A lone arginine stands among the alanines and prolines of a helical patch on the target, a DUF1330 domain-containing protein from Streptomyces. The binder facing this patch is an 89-residue minibinder. Every structure and outcome described here comes from a computer model's picture of the interface, and none from an experiment.

Target sequence: MAVTYLMLARLPEGGLDAFDAYEGAVLPLLAEYGGHLERRLRTLDDQVEAHLITFPTSEDLAAYRADPRRSAAAPLLESSGAAVELLAVRDV

Starting binder sequence: NKEKREKKNKKVLIEVADTIIEQLKEYKKKGKAEEVLDAFAAIFLIALKSLKVSKETKRELIEDFKEFLSAEGLEISKEMREEYKKLLQ

The two are predicted to dock like this:
Amino acid sequence: MAVTYLMLARLPEGGLDAFDAYEGAVLPLLAEYGGHLERRLRTLDDQVEAHLITFPTSEDLAAYRADPRRSAAAPLLESSGAAVELLAVRDV
Amino acid sequence: NKEKREKKNKKVLIEVADTIIEQLKEYKKKGKAEEVLDAFAAIFLIALKSLKVSKETKRELIEDFKEFLSAEGLEISKEMREEYKKLLQ
């Protein structure tokens, strides 16, 4: 059974360039773990970004999060100052 | 200001490069460095394209990365080398 996650990132002023660099580096990796970015949305004021992401299993998400390429990109996320939440979700 | 922003950005780029270097050393111990090298080089390239620093700083950081690769006997693909050259044009 596929699993669905909602990622929410709050972006402080000045963090967008580094955040976009981070997303450019890590989002392409999703497919290697069977992951899909179903929606990518940013509020009109650029303060919040949301991703709707699916994986075949929760273990695939865990493997994606442990990928060393994400570790290499981590300074970009840290520099962006983004506050990130990951929520497991379902359709209602 | 510009000087403070570029100093911060340079620090971030150095941290990305250092993390990549650490990962490549670990993969080399496993005999797998060549397999993953271009993927890590692409991450560094994205960071260099995205963060505002002077072209002189980009050249410096790229040269440091190339010296590491050479010292470890590693060579990124011809295609990746061309992408790095385009960045400095």

The binder meets the target with two helices. On helix 1, V12, E15 and V16 cover the target's P75, L76 and S79, while T19 rests on target A72 and Y27 on target P68. On helix 2, F40 and I43 lie against the target's arginine, R69, and its neighbours, and I46, A47 and S50 continue across target G24, A25, L76 and A21. Binder L51, in the following loop, reaches target D17, A18 and L76. Each mutant is made from the baseline, meaning the best design so far, and is judged against it.

Y27L leaves predicted affinity essentially unchanged. The tyrosine on helix 1 leans on target P68, whereas the shorter leucine finds no lasting partner. Since the contact goes at no apparent cost, it probably contributes little. The starting design remains the baseline.

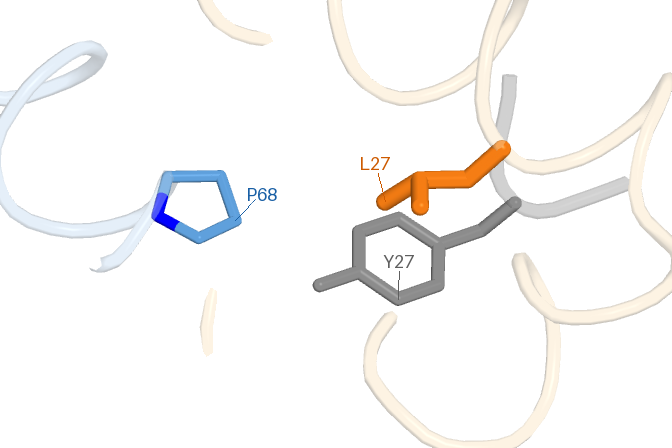
Y27L beside target P68, with the old side chain in gray, the new one in orange and the target in blue. Dashes in these pictures mark polar contacts in a single prediction; the text counts only contacts that most of the models share.

E15T+I43R is expected to hurt badly. Binder E15 lies against target P75, and I43 sits among target A25, R69, A72 and A73, but the mutant cannot be placed reliably on the target. A long, positive side chain pushed in among alanines and beside another arginine is a plausible cause, although the pair does not separate the two edits. Neither is kept.

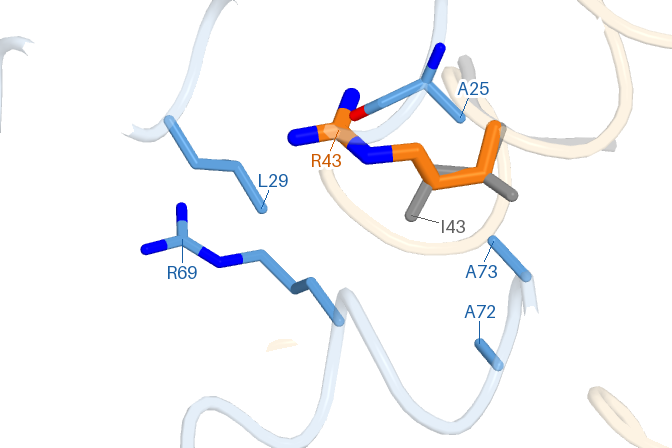
The I43R edit with target A25, L29, R69, A72 and A73.

With F40N, predicted affinity decreases sharply. The phenylalanine on helix 2 spans target P68, R69 and A72, and with asparagine there the model finds no convincing arrangement of the complex. An aromatic ring can cover a proline and the hydrocarbon stem of an arginine, which a small polar amide probably cannot. F40 stays.

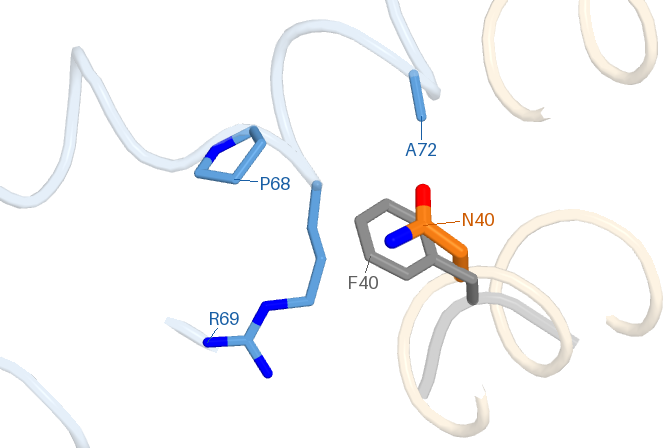
F40N with target P68, R69 and A72.

I43E brings a large decrease in predicted affinity. Isoleucine nestles against target A25, A72, A73 and R69, while the glutamate mutant has no well-defined binding mode. A negative charge might seem a good match for R69, but the rest of the surroundings are alanines, which likely cannot make up for the water a carboxylate must shed. The edit is dropped.

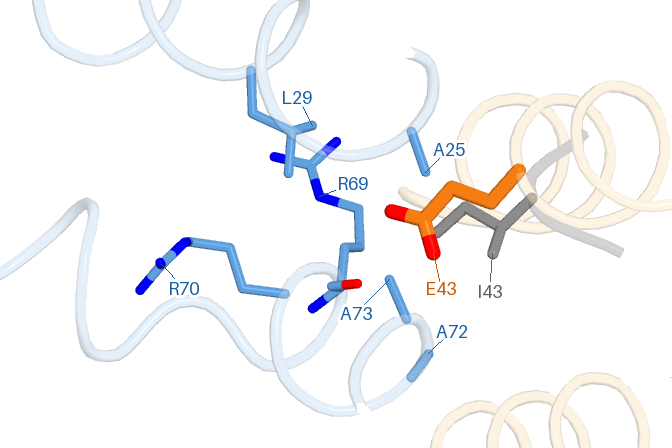
I43E with target A25, L29, R69, R70, A72 and A73.

A39I is expected to hurt a great deal. This helix 2 alanine only grazes target R69, yet replacing it leaves the binder's placement uncertain. So faint a contact does not explain the loss, though there may simply be no room for a bulky, branched side chain. The baseline keeps its alanine.

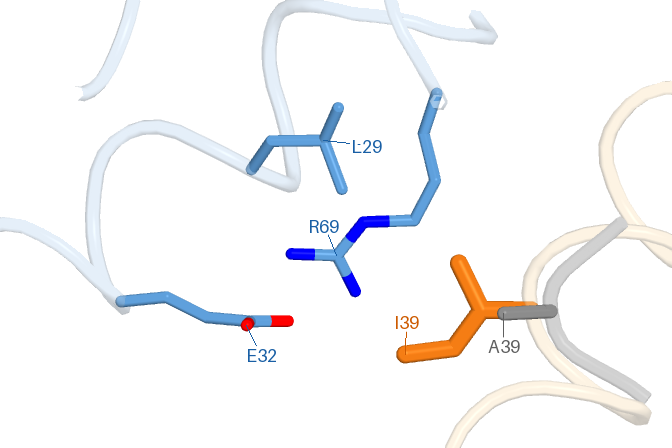
A39I with target L29, E32 and R69.

For A47E+L51K, predicted affinity decreases steeply. Both original residues touch target L76, with L51 also meeting target D17 and A18, and the mutant yields no trustworthy complex. Putting charges around a hydrophobic leucine is probably unfavourable, even with an aspartate nearby for the lysine. Either edit could be responsible, and both are discarded.

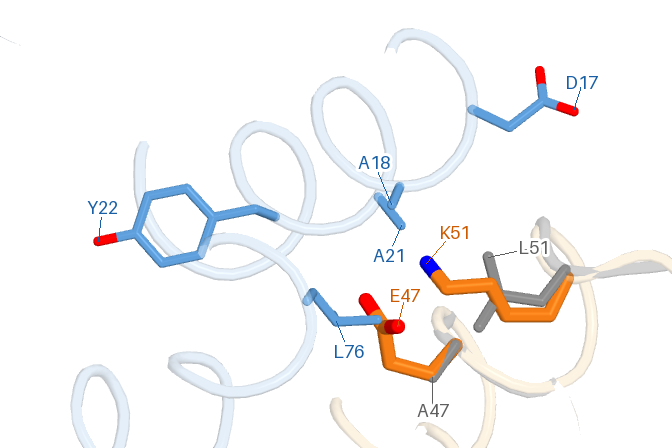
A47E+L51K laid onto the earlier design's pose, with target D17, A18, A21, Y22 and L76.

S50H is expected to help greatly. The serine, at the end of helix 2, touches only target A21, while histidine keeps that contact and extends to target D20. The larger ring seems to cover surface that serine leaves open, and its polar nitrogens suit the vicinity of an aspartate, though the modelled contact is simple packing. This mutant becomes the baseline.

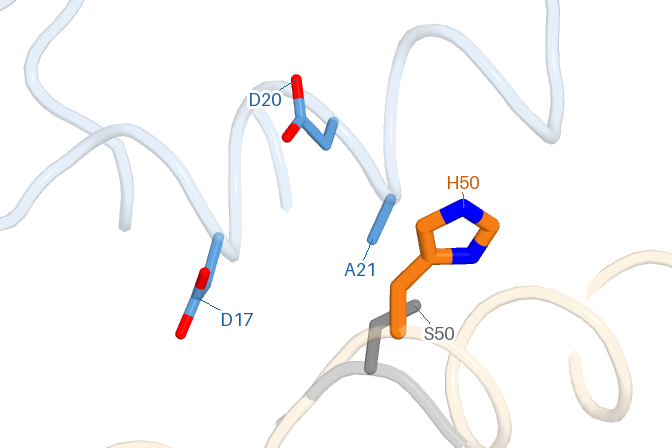
S50H with target D17, D20 and A21.

With Q23I+A47G, predicted affinity increases. On helix 1, glutamine merely brushes target P68 and S71, whereas isoleucine settles onto target P68 and A72. On helix 2, glycine gives up the alanine's packing against target L76 and only skims it and target A21. The new nonpolar contact is an appealing explanation, but glycine might also let the helix sit closer, so the credit cannot be assigned. Both edits join S50H in the baseline.

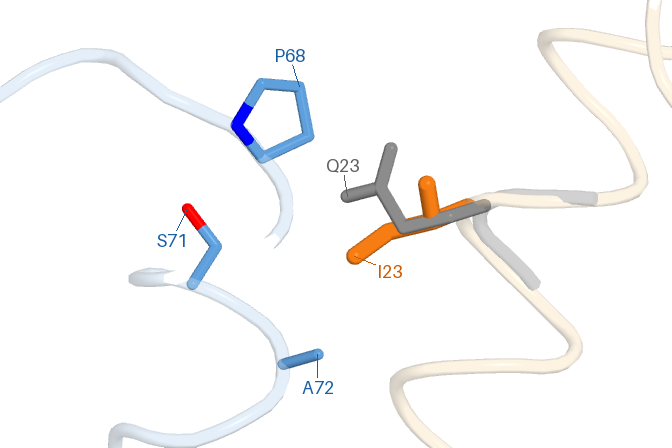
The Q23I edit with target P68, S71 and A72.

V16W+H50N is expected to hurt severely. In the baseline, V16 fits against target P75 and L76 and H50 against target D20 and A21, but the mutant has no dependable position on the target. Tryptophan may be too large for the valine's place, asparagine may lose what the histidine ring provides, or both may be true. Neither edit is carried forward.

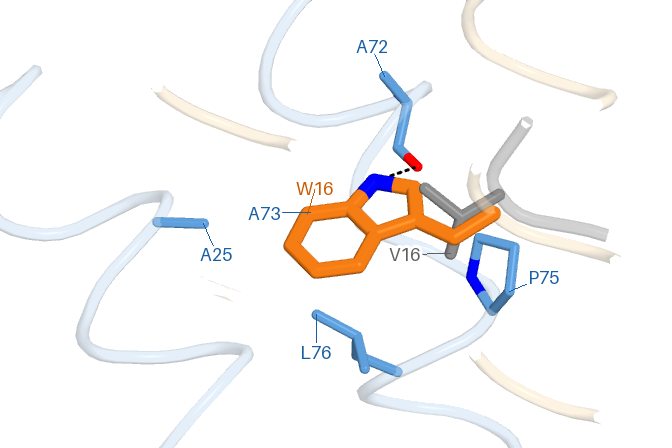
The V16W edit with target A25, A72, A73, P75 and L76.

L51F decreases predicted affinity by a wide margin. The loop leucine contacts target D17 and A18 in this baseline, while phenylalanine leaves D17 and lies against target A18, A21 and L76. A hydrogen bond that the baseline makes from binder K8 to the backbone of target S79 also disappears. The rigid ring may nudge this end of the interface out of position despite making contacts of its own, and leucine is retained.

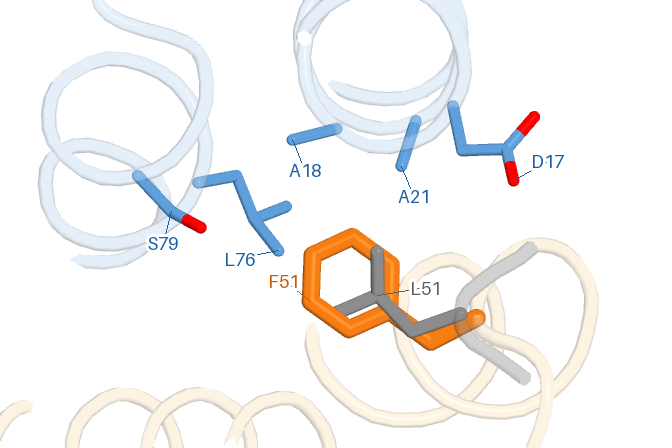
L51F with target D17, A18, A21, L76 and S79.

Under V12M+F40Q, predicted affinity decreases substantially. Valine covers target P75, L76 and S79, whereas methionine keeps only S79 and reaches toward target A18. Glutamine holds on to target R69 but loses P68 and A72. Elsewhere, binder A39 moves against R69, the K8 hydrogen bond breaks, and binder I46 and H50 lose target A21 and D20 respectively. Such scattered changes suggest that the whole binder shifts, and the pair is rejected.

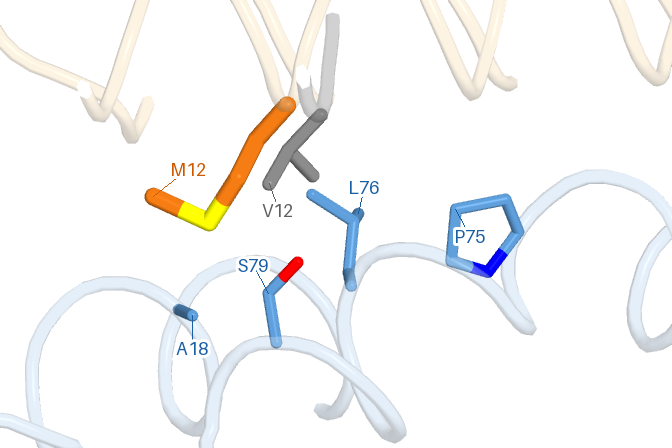
The V12M edit with target A18, P75, L76 and S79.

F40N, now made on the baseline carrying Q23I+A47G+S50H, is expected to hurt heavily. This time the complex can be modelled, and it shows asparagine out of reach of target P68 and scarcely meeting R69 and A72. Binder A39 closes on target R69, and K8 loses its bond to target S79. The gains at other positions apparently cannot stand in for the ring, so F40 remains.

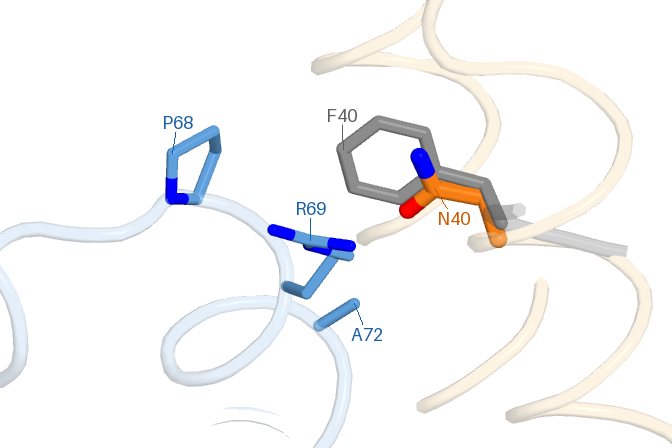
F40N with target P68, R69 and A72.

I43V makes no appreciable difference to predicted affinity. In this baseline the isoleucine contacts target A25, A72 and A73, and valine keeps A72 and A73 while trading A25 for R69. Set beside the charged replacements, this suggests that nonpolar character matters more here than exact length. The baseline does not change.

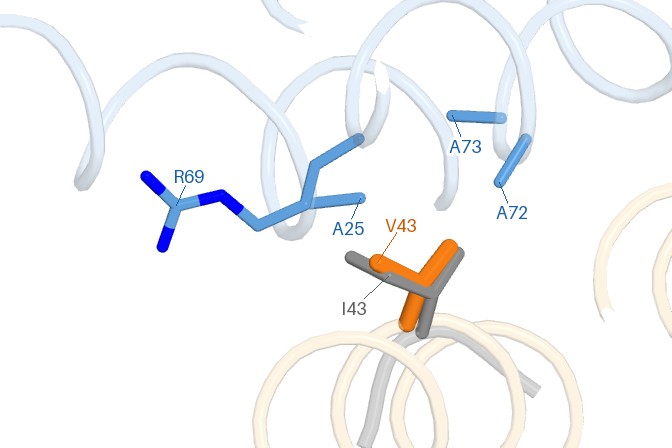
I43V with target A25, R69, A72 and A73.

E15K+F40A produces a steep decrease in predicted affinity. Binder E15 rests on target P75 close to the like charge of target E78, so lysine looks reasonable on electrostatic grounds. Alanine, however, removes the ring covering target P68, R69 and A72, and no credible complex emerges. The other results at position 40 make F40A the likelier culprit, leaving the effect of E15K unknown. Both are set aside.

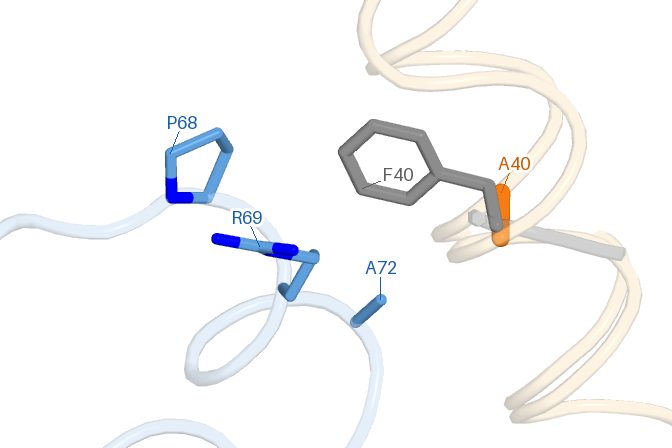
The F40A edit with target P68, R69 and A72.

F40D is expected to hurt markedly. Aspartate loses target P68 and makes only glancing contact with R69 and A72, and the bond from binder K8 to target S79 goes too. No salt bridge with the arginine appears, so R69 seems to serve this position mainly as a packing surface. Phenylalanine is kept.

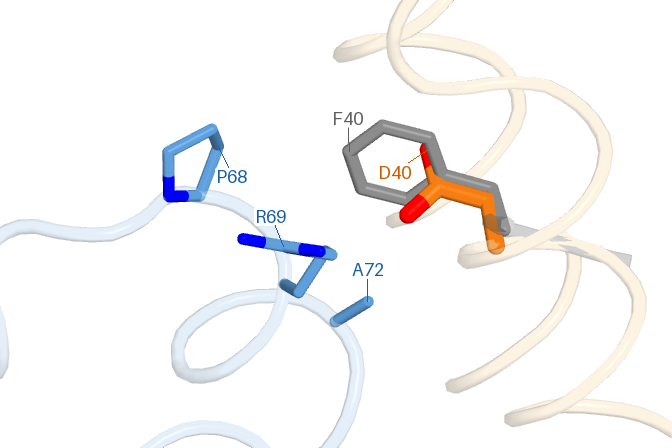
F40D with target P68, R69 and A72.

T19N+I43V is expected to help. Asparagine on helix 1 preserves the threonine's contact with target A72 and adds a hydrogen bond to the backbone of target S71. Valine again exchanges target A25 for R69, and binder K8 loses its bond to target S79, which suggests that bond is dispensable. Because I43V alone is neutral on the same baseline, the gain probably comes from T19N, by itself or in concert with the valine. Both edits enter the baseline.

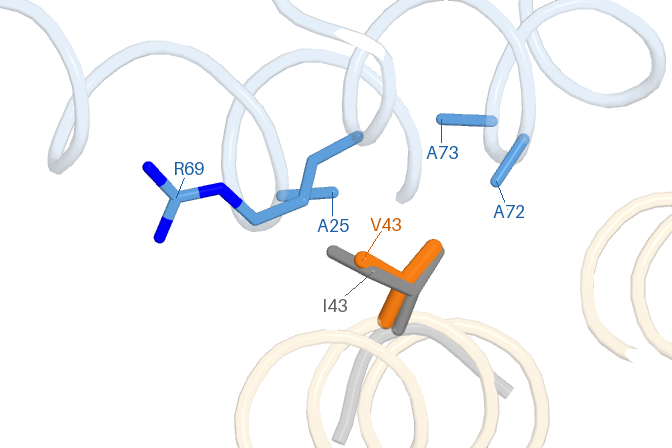
The I43V edit with target A25, R69, A72 and A73.

With I23V+F40A, predicted affinity decreases greatly. Valine keeps target P68 but loses A72, and alanine retains just a trace of contact with target R69. The hydrogen bond from binder N19 slips from the backbone of target S71 to that of A72. Binder I20 and A39 move against target A72 and R69 respectively, while V43 loses target R69 and L51 loses target D17. The binder appears to resettle around the gap left by two smaller side chains, and neither edit is adopted.

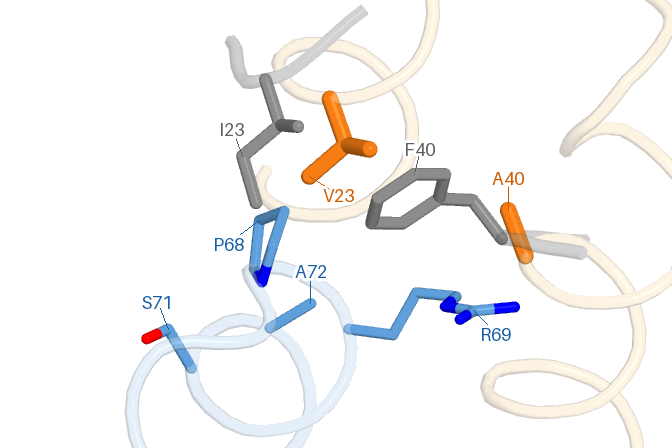
I23V+F40A with target P68, R69, S71 and A72.

The best design overall is T19N+Q23I+I43V+A47G+S50H. Its predicted affinity is far higher than that of the starting binder, and its interface is modelled with confidence.

Final binder sequence: NKEKREKKNKKVLIEVADNIIEILKEYKKKGKAEEVLDAFAAVFLIGLKHLKVSKETKRELIEDFKEFLSAEGLEISKEMREEYKKLLQ

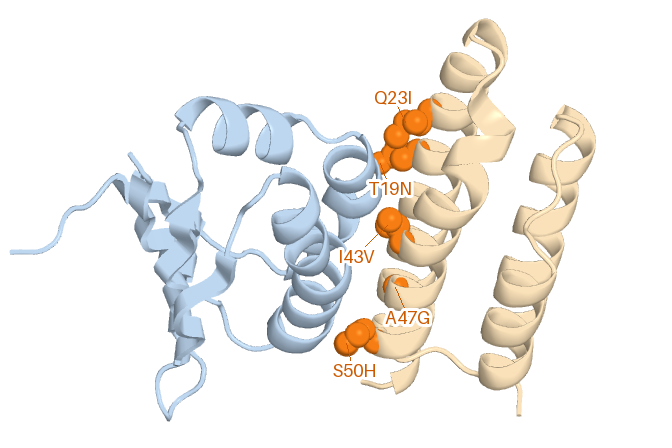
The whole final complex, with the target in pale blue, the binder in pale orange and the side chains that differ from the start as orange spheres.

Against this target, the predictions favour a closely fitted nonpolar centre. Binder F40 covers target P68, R69 and A72, and every mutant that makes it small, polar or acidic fares much worse. Beside it, position 43 suits a branched hydrophobic residue, either valine or isoleucine, and position 39 does better as alanine than as isoleucine. Isoleucine at 23 and glycine at 47 are favoured as a pair. The best design also keeps valines at 12 and 16 over target P75 and L76, I46 over target A21, G24 and A25, and leucine at 51, while the tyrosine at 27 appears optional.

Around that centre, the predictions favour polar groups with a partner in reach: histidine at 50 against target D20 and A21, and asparagine at 19 bonded to the backbone of target S71. The unedited binder K52 adds a modelled salt bridge to target D17. They disfavour charge at 40 or 43, however inviting target R69 looks, along with the charged pair at 47 and 51 and extra bulk at 39 or 51. Larger residues at 12 and 16 are also suspect, though they appear only alongside other edits.